Interviewer: A lone tryptophan sits on a strand at this site in the target, a nucleoside-diphosphate kinase regulator from Chitinophagaceae.

The target sequence is: MKNKAKTPAAVKKHLLLTSDDHELLLFYLKGGTEVKSFDRSNIAALQEELKRAQLVDKADFPRDVVKINSRVKVKMEGKKEAMEFTVVTPDKADIRERKISVLAPVGTALLGFRKGQQVQWEVPAGKKTFTILEVKNE

The starting binder, a 68-residue miniprotein, is: QEFKSKEEQEVFFKIYVEGYLSGEDAEFYEKMSEEVKKEMYEKGLKIKDPEELKKFIKEFIKKEKEKQ

Modelled complex:
């Protein structure tokens, strides 16, 4: 008999990564300095997902799945307009070029999700929800 | 790369700021008035050098905390 209690929000079970992205994430997570600039619970969740990552060769990586260097278009809950940005390594973050670190809360939340999926990330004031409208991998 | 609207600029800057704040600083930022947040956004978006921008964000938050 199934429990009537509310199920926790679904987490992606298998984070899809290229081998290069996996190594980059491990490198930055071990580097320390830039990791301390980001929320600790977000980083811990990413570390657990990396242990269960499914590695896919770059040539076979799905075009609609977010990876490092993906250009994404998202729509935030409660906002009318979509926005576009590129998910990058921390050293390449640049707000004027719309480049957001993969280690920022929104970046870690997007990683490994597909076009059409709804994604949540936590901030101190609660949860932010967005829908992935487009993913461009080149 | 020009932003499509002022709302888009504010959302991107908010996302960027969250990337450099943690713990008490992030909570303080979320509680700042919209007027103060807009001041920070407008000043921060004029800074071209990413390292200067990171420093500006941290100093702005620090100064606002000192007013409490």
């Amino acid at each position: 008999m199934k429990n009537k209690a509310k199920t926790p929000a679904a987490v992606k079970k298998h984070l899809l990564l290229t081998s290069d992205d996996h190594e980059l994430l491990l490198f930055y997570l071990k580097g320390g300095t830039e990791v301390k600039s980001f929320d600790r619970s977000n980083i811990a969740a990413l570390q657990e997902e990396l242990k269960r990552a499914q590695l896919v060769d770059k040539a076979d990586f799905p075009r609609d799945v977010v990876k490092i260097n993906s250009r994404v278009k998202v729509k935030m809950e409660g906002k009318k307009e979509a926005m576009e940005f590129t998910v990058v390594t921390p050293d390449k973050a640049d707000i004027r070029e719309r480049k957001i670190s993969v280690l920022a809360p929104v970046g870690t939340a997007l990683l490994g999700f597909r076009k059409g999926q709804q994604v949540q990330w936590e901030v101190p004031a609660g949860k932010k929800t967005f829908t992935i409208l487009e993913v461009k991998n080149e | 790369q020009e932003f499509k609207s002022k709302e888009e600029q504010e959302v991107f800057f908010k996302i960027y700021v969250e990337g450099y704040l943690s713990g008490e600083d992030a909570e303080f930022y979320e509680k700042m008035s919209e007027e103060v947040k807009k001041e920070m956004y407008e000043k921060g978006l004029k800074i071209k050098d990413p390292e200067e921008l990171k420093k500006f964000i941290k100093e702005f938050i620090k100064k606002e905390k000192e007013k409490q």

What kind of evidence do we have?

Designer: Every structure and change in binding comes from a computer model judging predicted interfaces, with nothing measured. Each design is compared with the best so far, the incumbent. The starting binder has no reliable placement, so its contacts are unknown.

Interviewer: Take the binder's Glu18 to Asp in helix 1, with Leu21 to Ala and Asp49 to Glu in loops.

Designer: Predicted binding is reduced. Placement remains uncertain, so contacts offer no explanation.

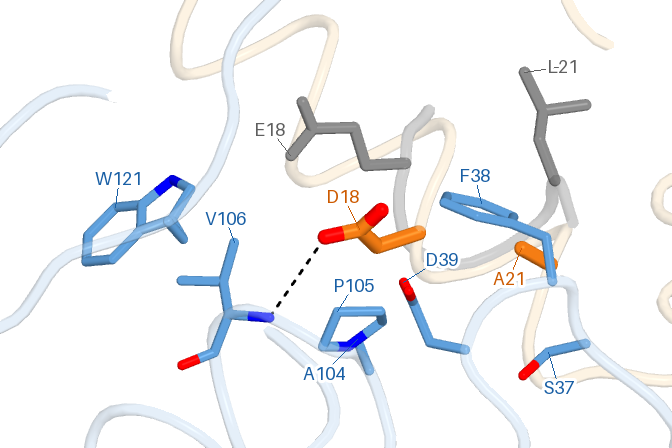
Glu18 to Asp and Leu21 to Ala, with old side chains gray, new ones orange and target residues, including Phe38 and Trp121, blue. Only one of the repeated predictions is pictured each time, with dashes for its possible hydrogen bonds; the text counts only contacts that most of the models share.

Interviewer: What about Tyr16 to Gln in helix 1 and Glu27 to Ser in helix 2?

Designer: Predicted binding is essentially unchanged, and the binder still has no clear position.

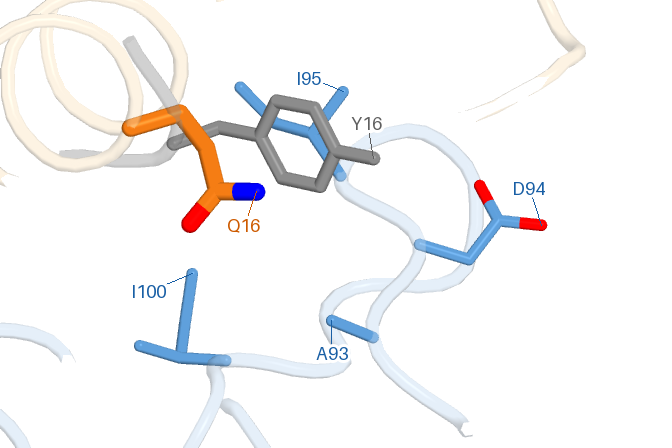
Tyr16 to Gln, with target Ile95 and Ile100.

Interviewer: Ser5 to Tyr in the opening loop, and Gly19 to Leu in helix 1?

Designer: The modelled interface deteriorates. The added bulk brings no dependable docking.

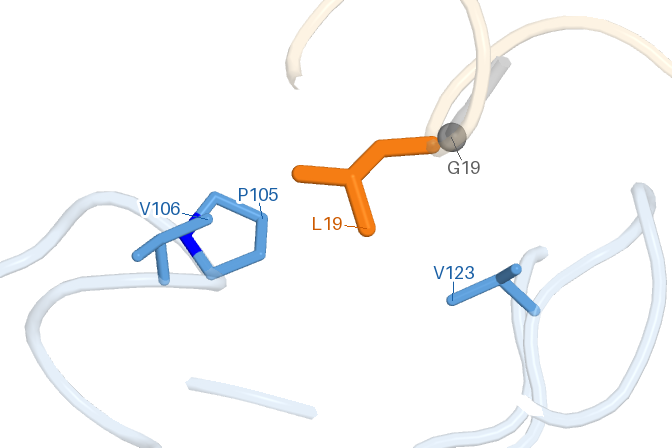
Gly19 to Leu, overlaid, with target Pro105 and Val106.

Interviewer: Two loop mutations, Ile47 to Asn and Asp49 to Trp?

Designer: Predicted binding is reduced, again without contacts trustworthy enough to say why.

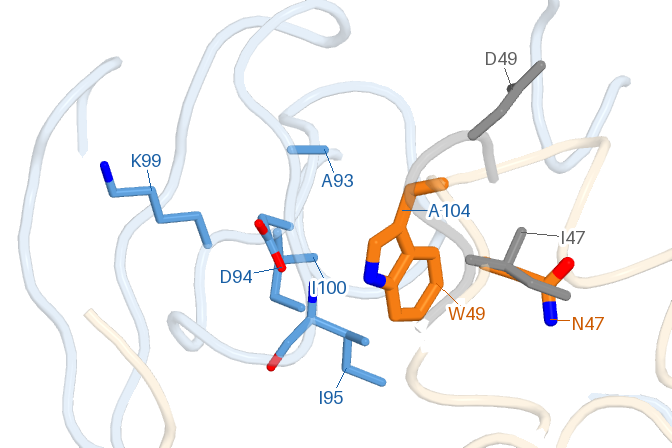
Ile47 to Asn and Asp49 to Trp, overlaid, with target Ile95 and Ile100.

Interviewer: Lys14 to Arg and Gly19 to Ile, both in helix 1?

Designer: The modelled interface deteriorates, and placement stays unresolved.

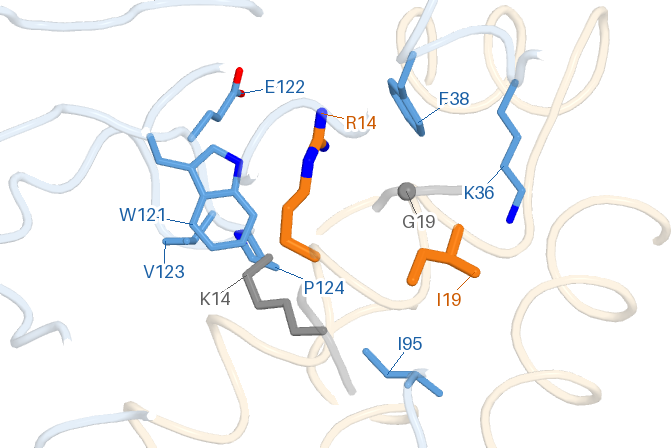
Lys14 to Arg and Gly19 to Ile, with target Phe38 and Trp121.

Interviewer: Lys14 to Tyr and Glu18 to Gln, plus Leu45 to Phe in helix 3?

Designer: Predicted binding is improved, making this the incumbent, and a definite placement emerges. Tyr14 rests against the target's Lys128, while Gln18 grazes Pro105 and Val123. Phe45 packs on Ile95 and makes a backbone hydrogen bond with Arg96. Aromatic rings and fewer charges may suit this largely nonpolar surface, though the mutations cannot be credited separately.

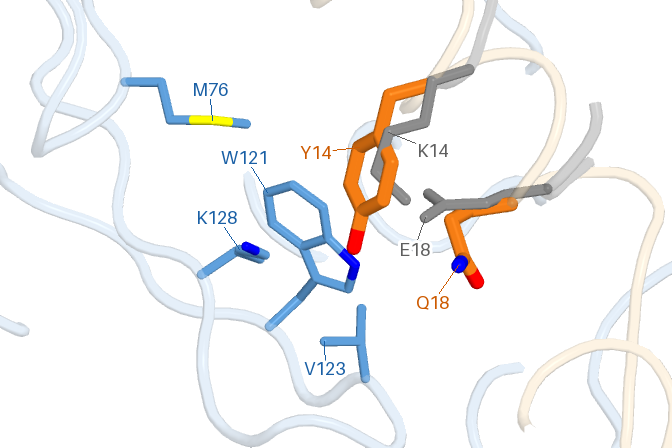
Lys14 to Tyr and Glu18 to Gln, with target Trp121, Val123 and Lys128.

Interviewer: Suppose we change that Phe45 to Ala, along with Gln1 to Tyr, where the glutamine brushes the target's Arg98.

Designer: Predicted binding is sharply reduced, and the placement is lost. Removing the ring from Ile95 is a plausible cause, although Tyr1 may contribute.

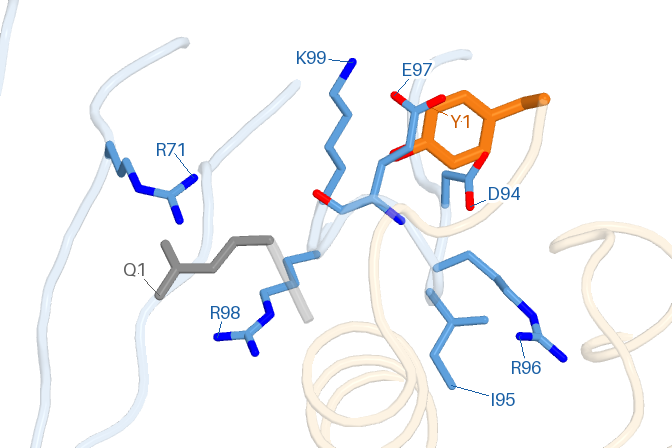
Gln1 to Tyr, overlaid on the earlier pose, with target Arg96 and Arg98.

Interviewer: In the binder's loops, Leu21 skims Asp39 and Lys48 leans on Arg96. What of Leu21 to Asn and Lys48 to Tyr?

Designer: The modelled interface deteriorates greatly, leaving no credible docking. Such modest contacts hardly explain the loss.

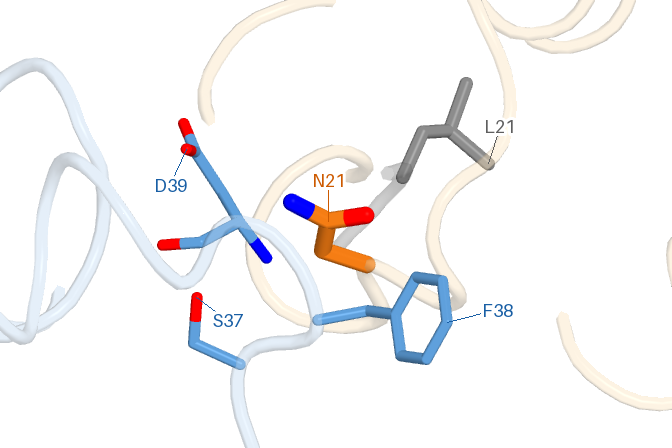
Leu21 to Asn, with target Phe38 and Asp39.

Interviewer: Now Phe12 to Ile and Tyr16 to Arg. Phe12 sits against the target's Met83, Phe85, Ile95, Arg98 and Ile100, and Tyr16 against Asp94, Ile95 and Ile100.

Designer: Predicted binding is heavily reduced, and the binder no longer settles. Isoleucine probably cannot fill the ring's space, while arginine puts charge beside hydrophobic side chains.

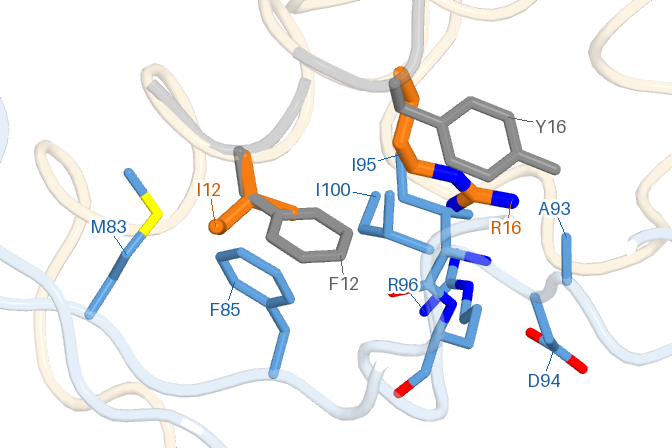
Phe12 to Ile and Tyr16 to Arg, overlaid on the earlier pose, with target Phe85 and Ile95.

Interviewer: The binder's Ile15 contacts Phe85, Ile100, Val106 and Trp121, and Gln18 lies lightly on Pro105 and Val123. Ile15 to Pro and Gln18 to Glu?

Designer: The modelled interface deteriorates severely, with no reliable placement. Proline lacks the backbone NH a helix needs, so it probably distorts helix 1. Restoring the charge at 18 may also cost something.

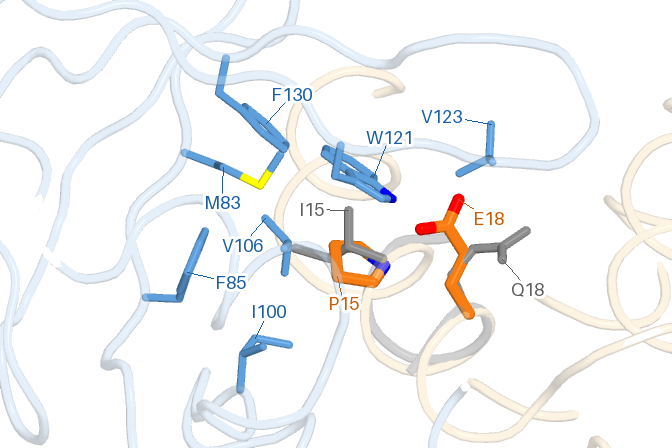
Ile15 to Pro and Gln18 to Glu, overlaid on the earlier pose, with target Val106 and Trp121.

Interviewer: Consider Val11 to Tyr, Tyr16 to Met and Lys46 to Trp. Val11 meets the target's Met76, Lys79 and Met83, Tyr16 covers the Ile95 area, and Lys46 just reaches Arg96.

Designer: Predicted binding is reduced. Tyr11 keeps the same partners, Met16 loses Asp94, and Trp46 packs on Arg96. Despite some gains elsewhere, the binder's Phe13 leaves Ile95, and Ile15 leaves Phe85 and Ile100, suggesting that helix 1 is nudged from its seat.

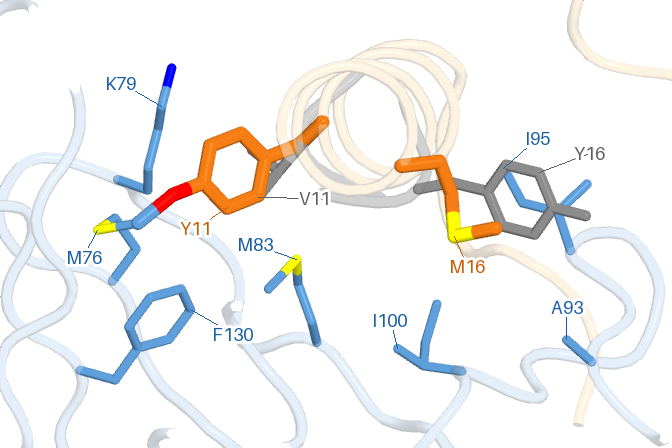
Val11 to Tyr and Tyr16 to Met, with target Met83 and Ile95.

Interviewer: How about Ile15 to Leu, in that cluster by Trp121, and Gly44 to Ala, which has no lasting target contact?

Designer: The modelled interface improves, and both mutations carry forward. Leu15 keeps Phe85, Val106 and Trp121, gives up Ile100, and reaches Met83 and Phe130. Its branching may fit this patch better. Ala44 makes no steady contact either, but could stabilize helix 3.

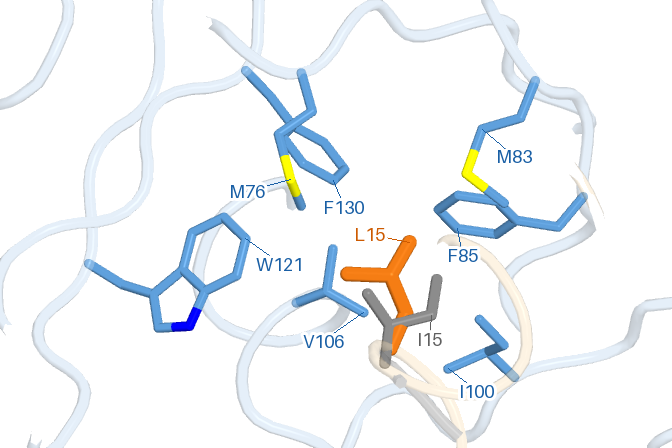
Ile15 to Leu, with target Met83, Trp121 and Phe130.

Interviewer: Gln18 now packs on the target's Pro105 and hydrogen bonds to Trp121, while Tyr20 rests on Phe38. Gln18 to Met and Tyr20 to Met?

Designer: Predicted binding is reduced. Met18 moves to Val123, and Met20 only brushes Ser37. Losing the hydrogen bond and the aromatic pairing could each matter.

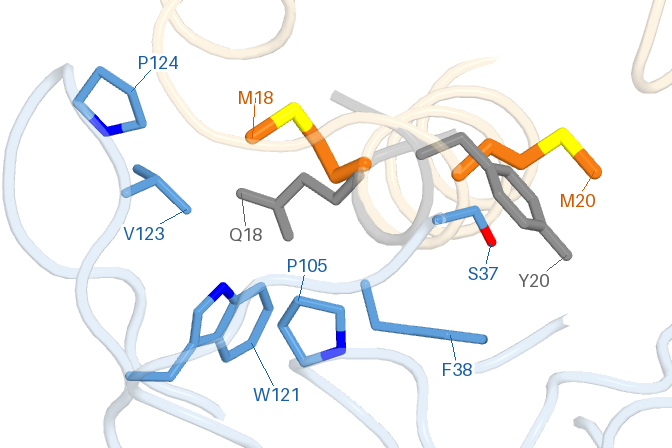
Gln18 to Met and Tyr20 to Met, with target Phe38 and Trp121.

Interviewer: And Tyr16 to Leu with Gly23 to Leu? The tyrosine lies on the target's Ile95, and the glycine, in helix 2, grazes Pro124.

Designer: The modelled interface deteriorates markedly. Leu16 retains Ile95, and Leu23 packs on Val123 and Pro124, but the binder's Glu7 loses a hydrogen bond to the Glu81 backbone, and Tyr14 leaves Lys128. Bulk at 23 may displace the binder, or position 16 may miss its ring.

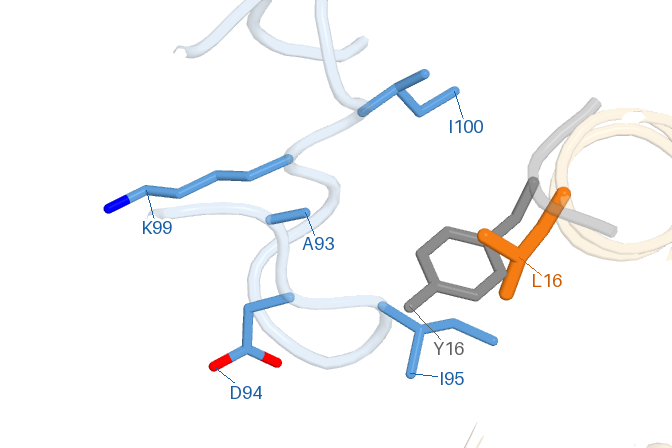
Tyr16 to Leu, with target Asp94 and Ile95.

Interviewer: What about Tyr16 to Phe, again at Ile95, with Glu30 to Leu? That helix 2 glutamate skims the target's Val123, Ala125 and Lys128.

Designer: Predicted binding is improved, so this becomes the incumbent. Phe16 spreads over Ala93, Asp94 and Ile95, and Leu30 packs on Pro124. Glu7 trades its backbone hydrogen bonds to the target for a salt bridge with Lys79. Shedding a hydroxyl and a charge plausibly makes these surfaces easier to bury.

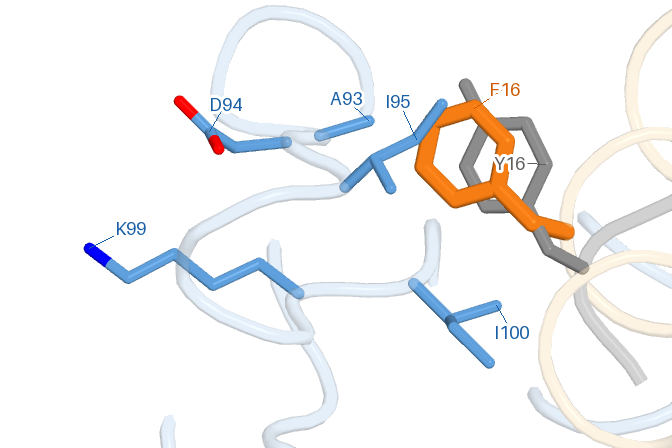
Tyr16 to Phe, with target Ala93, Asp94 and Ile95.

Interviewer: Tyr14 lies along the target's Glu122, Val123 and Pro124, whereas Gly23 has no stable partner. Tyr14 to Val and Gly23 to Ser?

Designer: Predicted binding is reduced. The binder shifts, with Val14 meeting Met76, Lys128 and Phe130, and Ser23 meeting Pro124. Its first residues let go of Arg98, which may outweigh the new contacts.

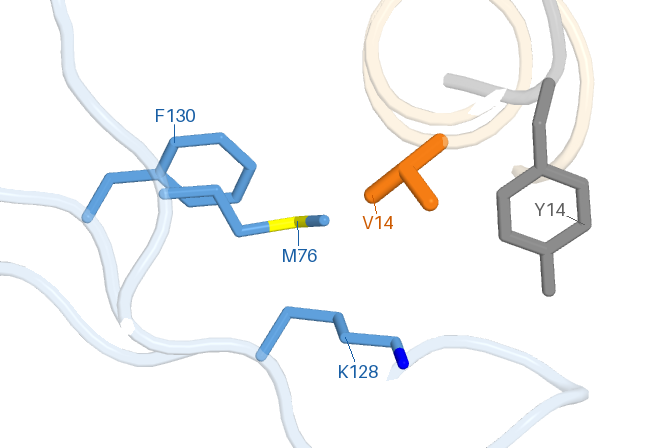
Tyr14 to Val, overlaid, with target Met76, Lys128 and Phe130.

Interviewer: Glu2 makes a backbone hydrogen bond with the target's Arg98, and Tyr41 in helix 3 lightly touches Ile95. Glu2 to Val and Tyr41 to Phe?

Designer: The modelled interface improves, and both are kept. Val2 preserves the bond and packs on Arg96 and Arg98, probably using their nonpolar stems. Phe41 remains a glancing contact, while the binder's Phe3 gains Ile95. Either mutation could be responsible.

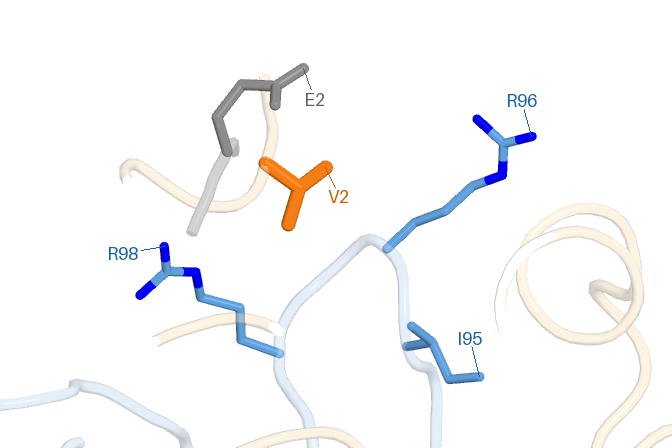
Glu2 to Val, with target Arg96 and Arg98.

Interviewer: Phe13 to Thr, and Lys58 to Leu in helix 4? They rest on the target's Ile95 and Ser37, respectively.

Designer: Predicted binding is greatly reduced. Neither replacement holds a target contact, and Phe3 also leaves Ile95. Opening the aromatic cluster there seems the likelier cause.

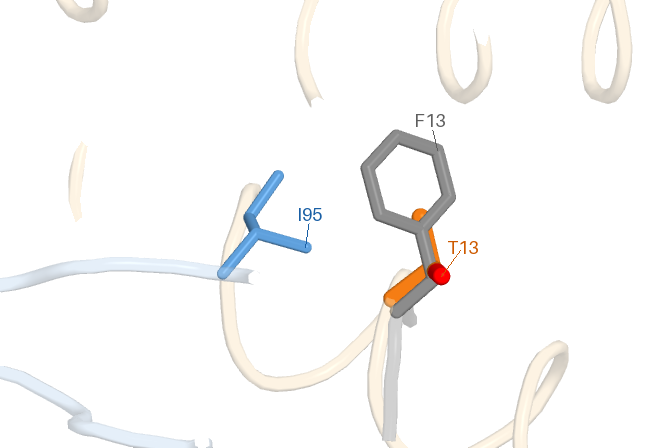
Phe13 to Thr, with target Ile95.

Interviewer: Gly19 to Lys and Glu27 to Asn? The glycine grazes the target's Ser37, Phe38, Ala104 and Pro105, and the glutamate packs on Pro124.

Designer: The modelled interface deteriorates. Lys19 makes a backbone hydrogen bond with Phe38 and reaches Pro90, Ser101 and Ala104, while Asn27 loses Pro124. Leucine and isoleucine at 19 also appear in poorer designs, so space may be tight, though none is tested alone.

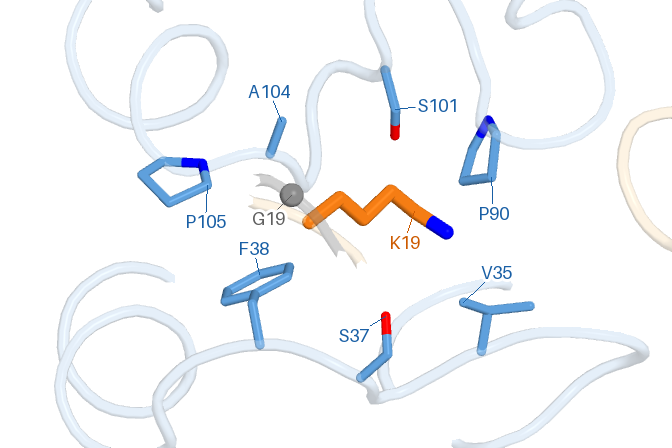
Gly19 to Lys, with target Phe38, Pro90 and Ala104.

Interviewer: Which design comes out best overall?

Designer: The one combining Val2, Tyr14, Leu15, Phe16, Gln18, Leu30, Phe41, Ala44 and Phe45. Its predicted binding is greatly improved over the start, with a confidently modelled interface.

Its sequence is: QVFKSKEEQEVFFYLFVQGYLSGEDAEFYLKMSEEVKKEMFEKAFKIKDPEELKKFIKEFIKKEKEKQ

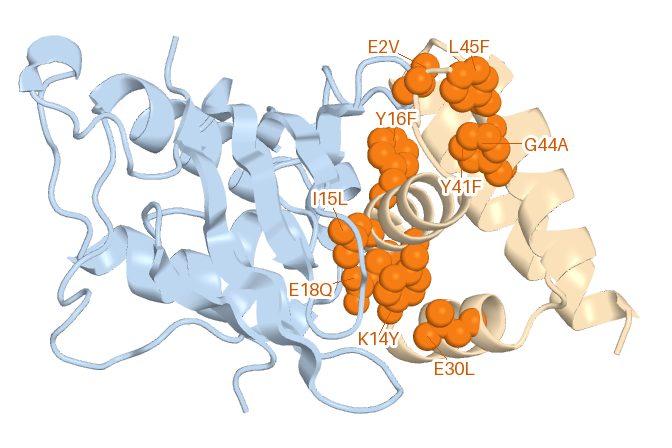
The final complex, with target pale blue, binder pale orange and mutated side chains as orange spheres.

Interviewer: What does this target want from a binder?

Designer: The predictions favor phenylalanines at binder positions 12, 13, 16 and 45 around the target's Ile95, and leucine at 15 against Met83, Val106, Trp121 and Phe130. At the edges, they favor Tyr14 on Val123, neutral Gln18 by Pro105, Leu30 on Pro124 and Val2 along Arg96 and Arg98, with the binder's Glu8 and Lys54 forming salt bridges to Arg98 and Glu34.

They disfavor removing those rings, putting proline in helix 1, placing charge at 16, and enlarging Gly19 or Gly23. Because the mutations come in groups, these individual preferences remain inferences.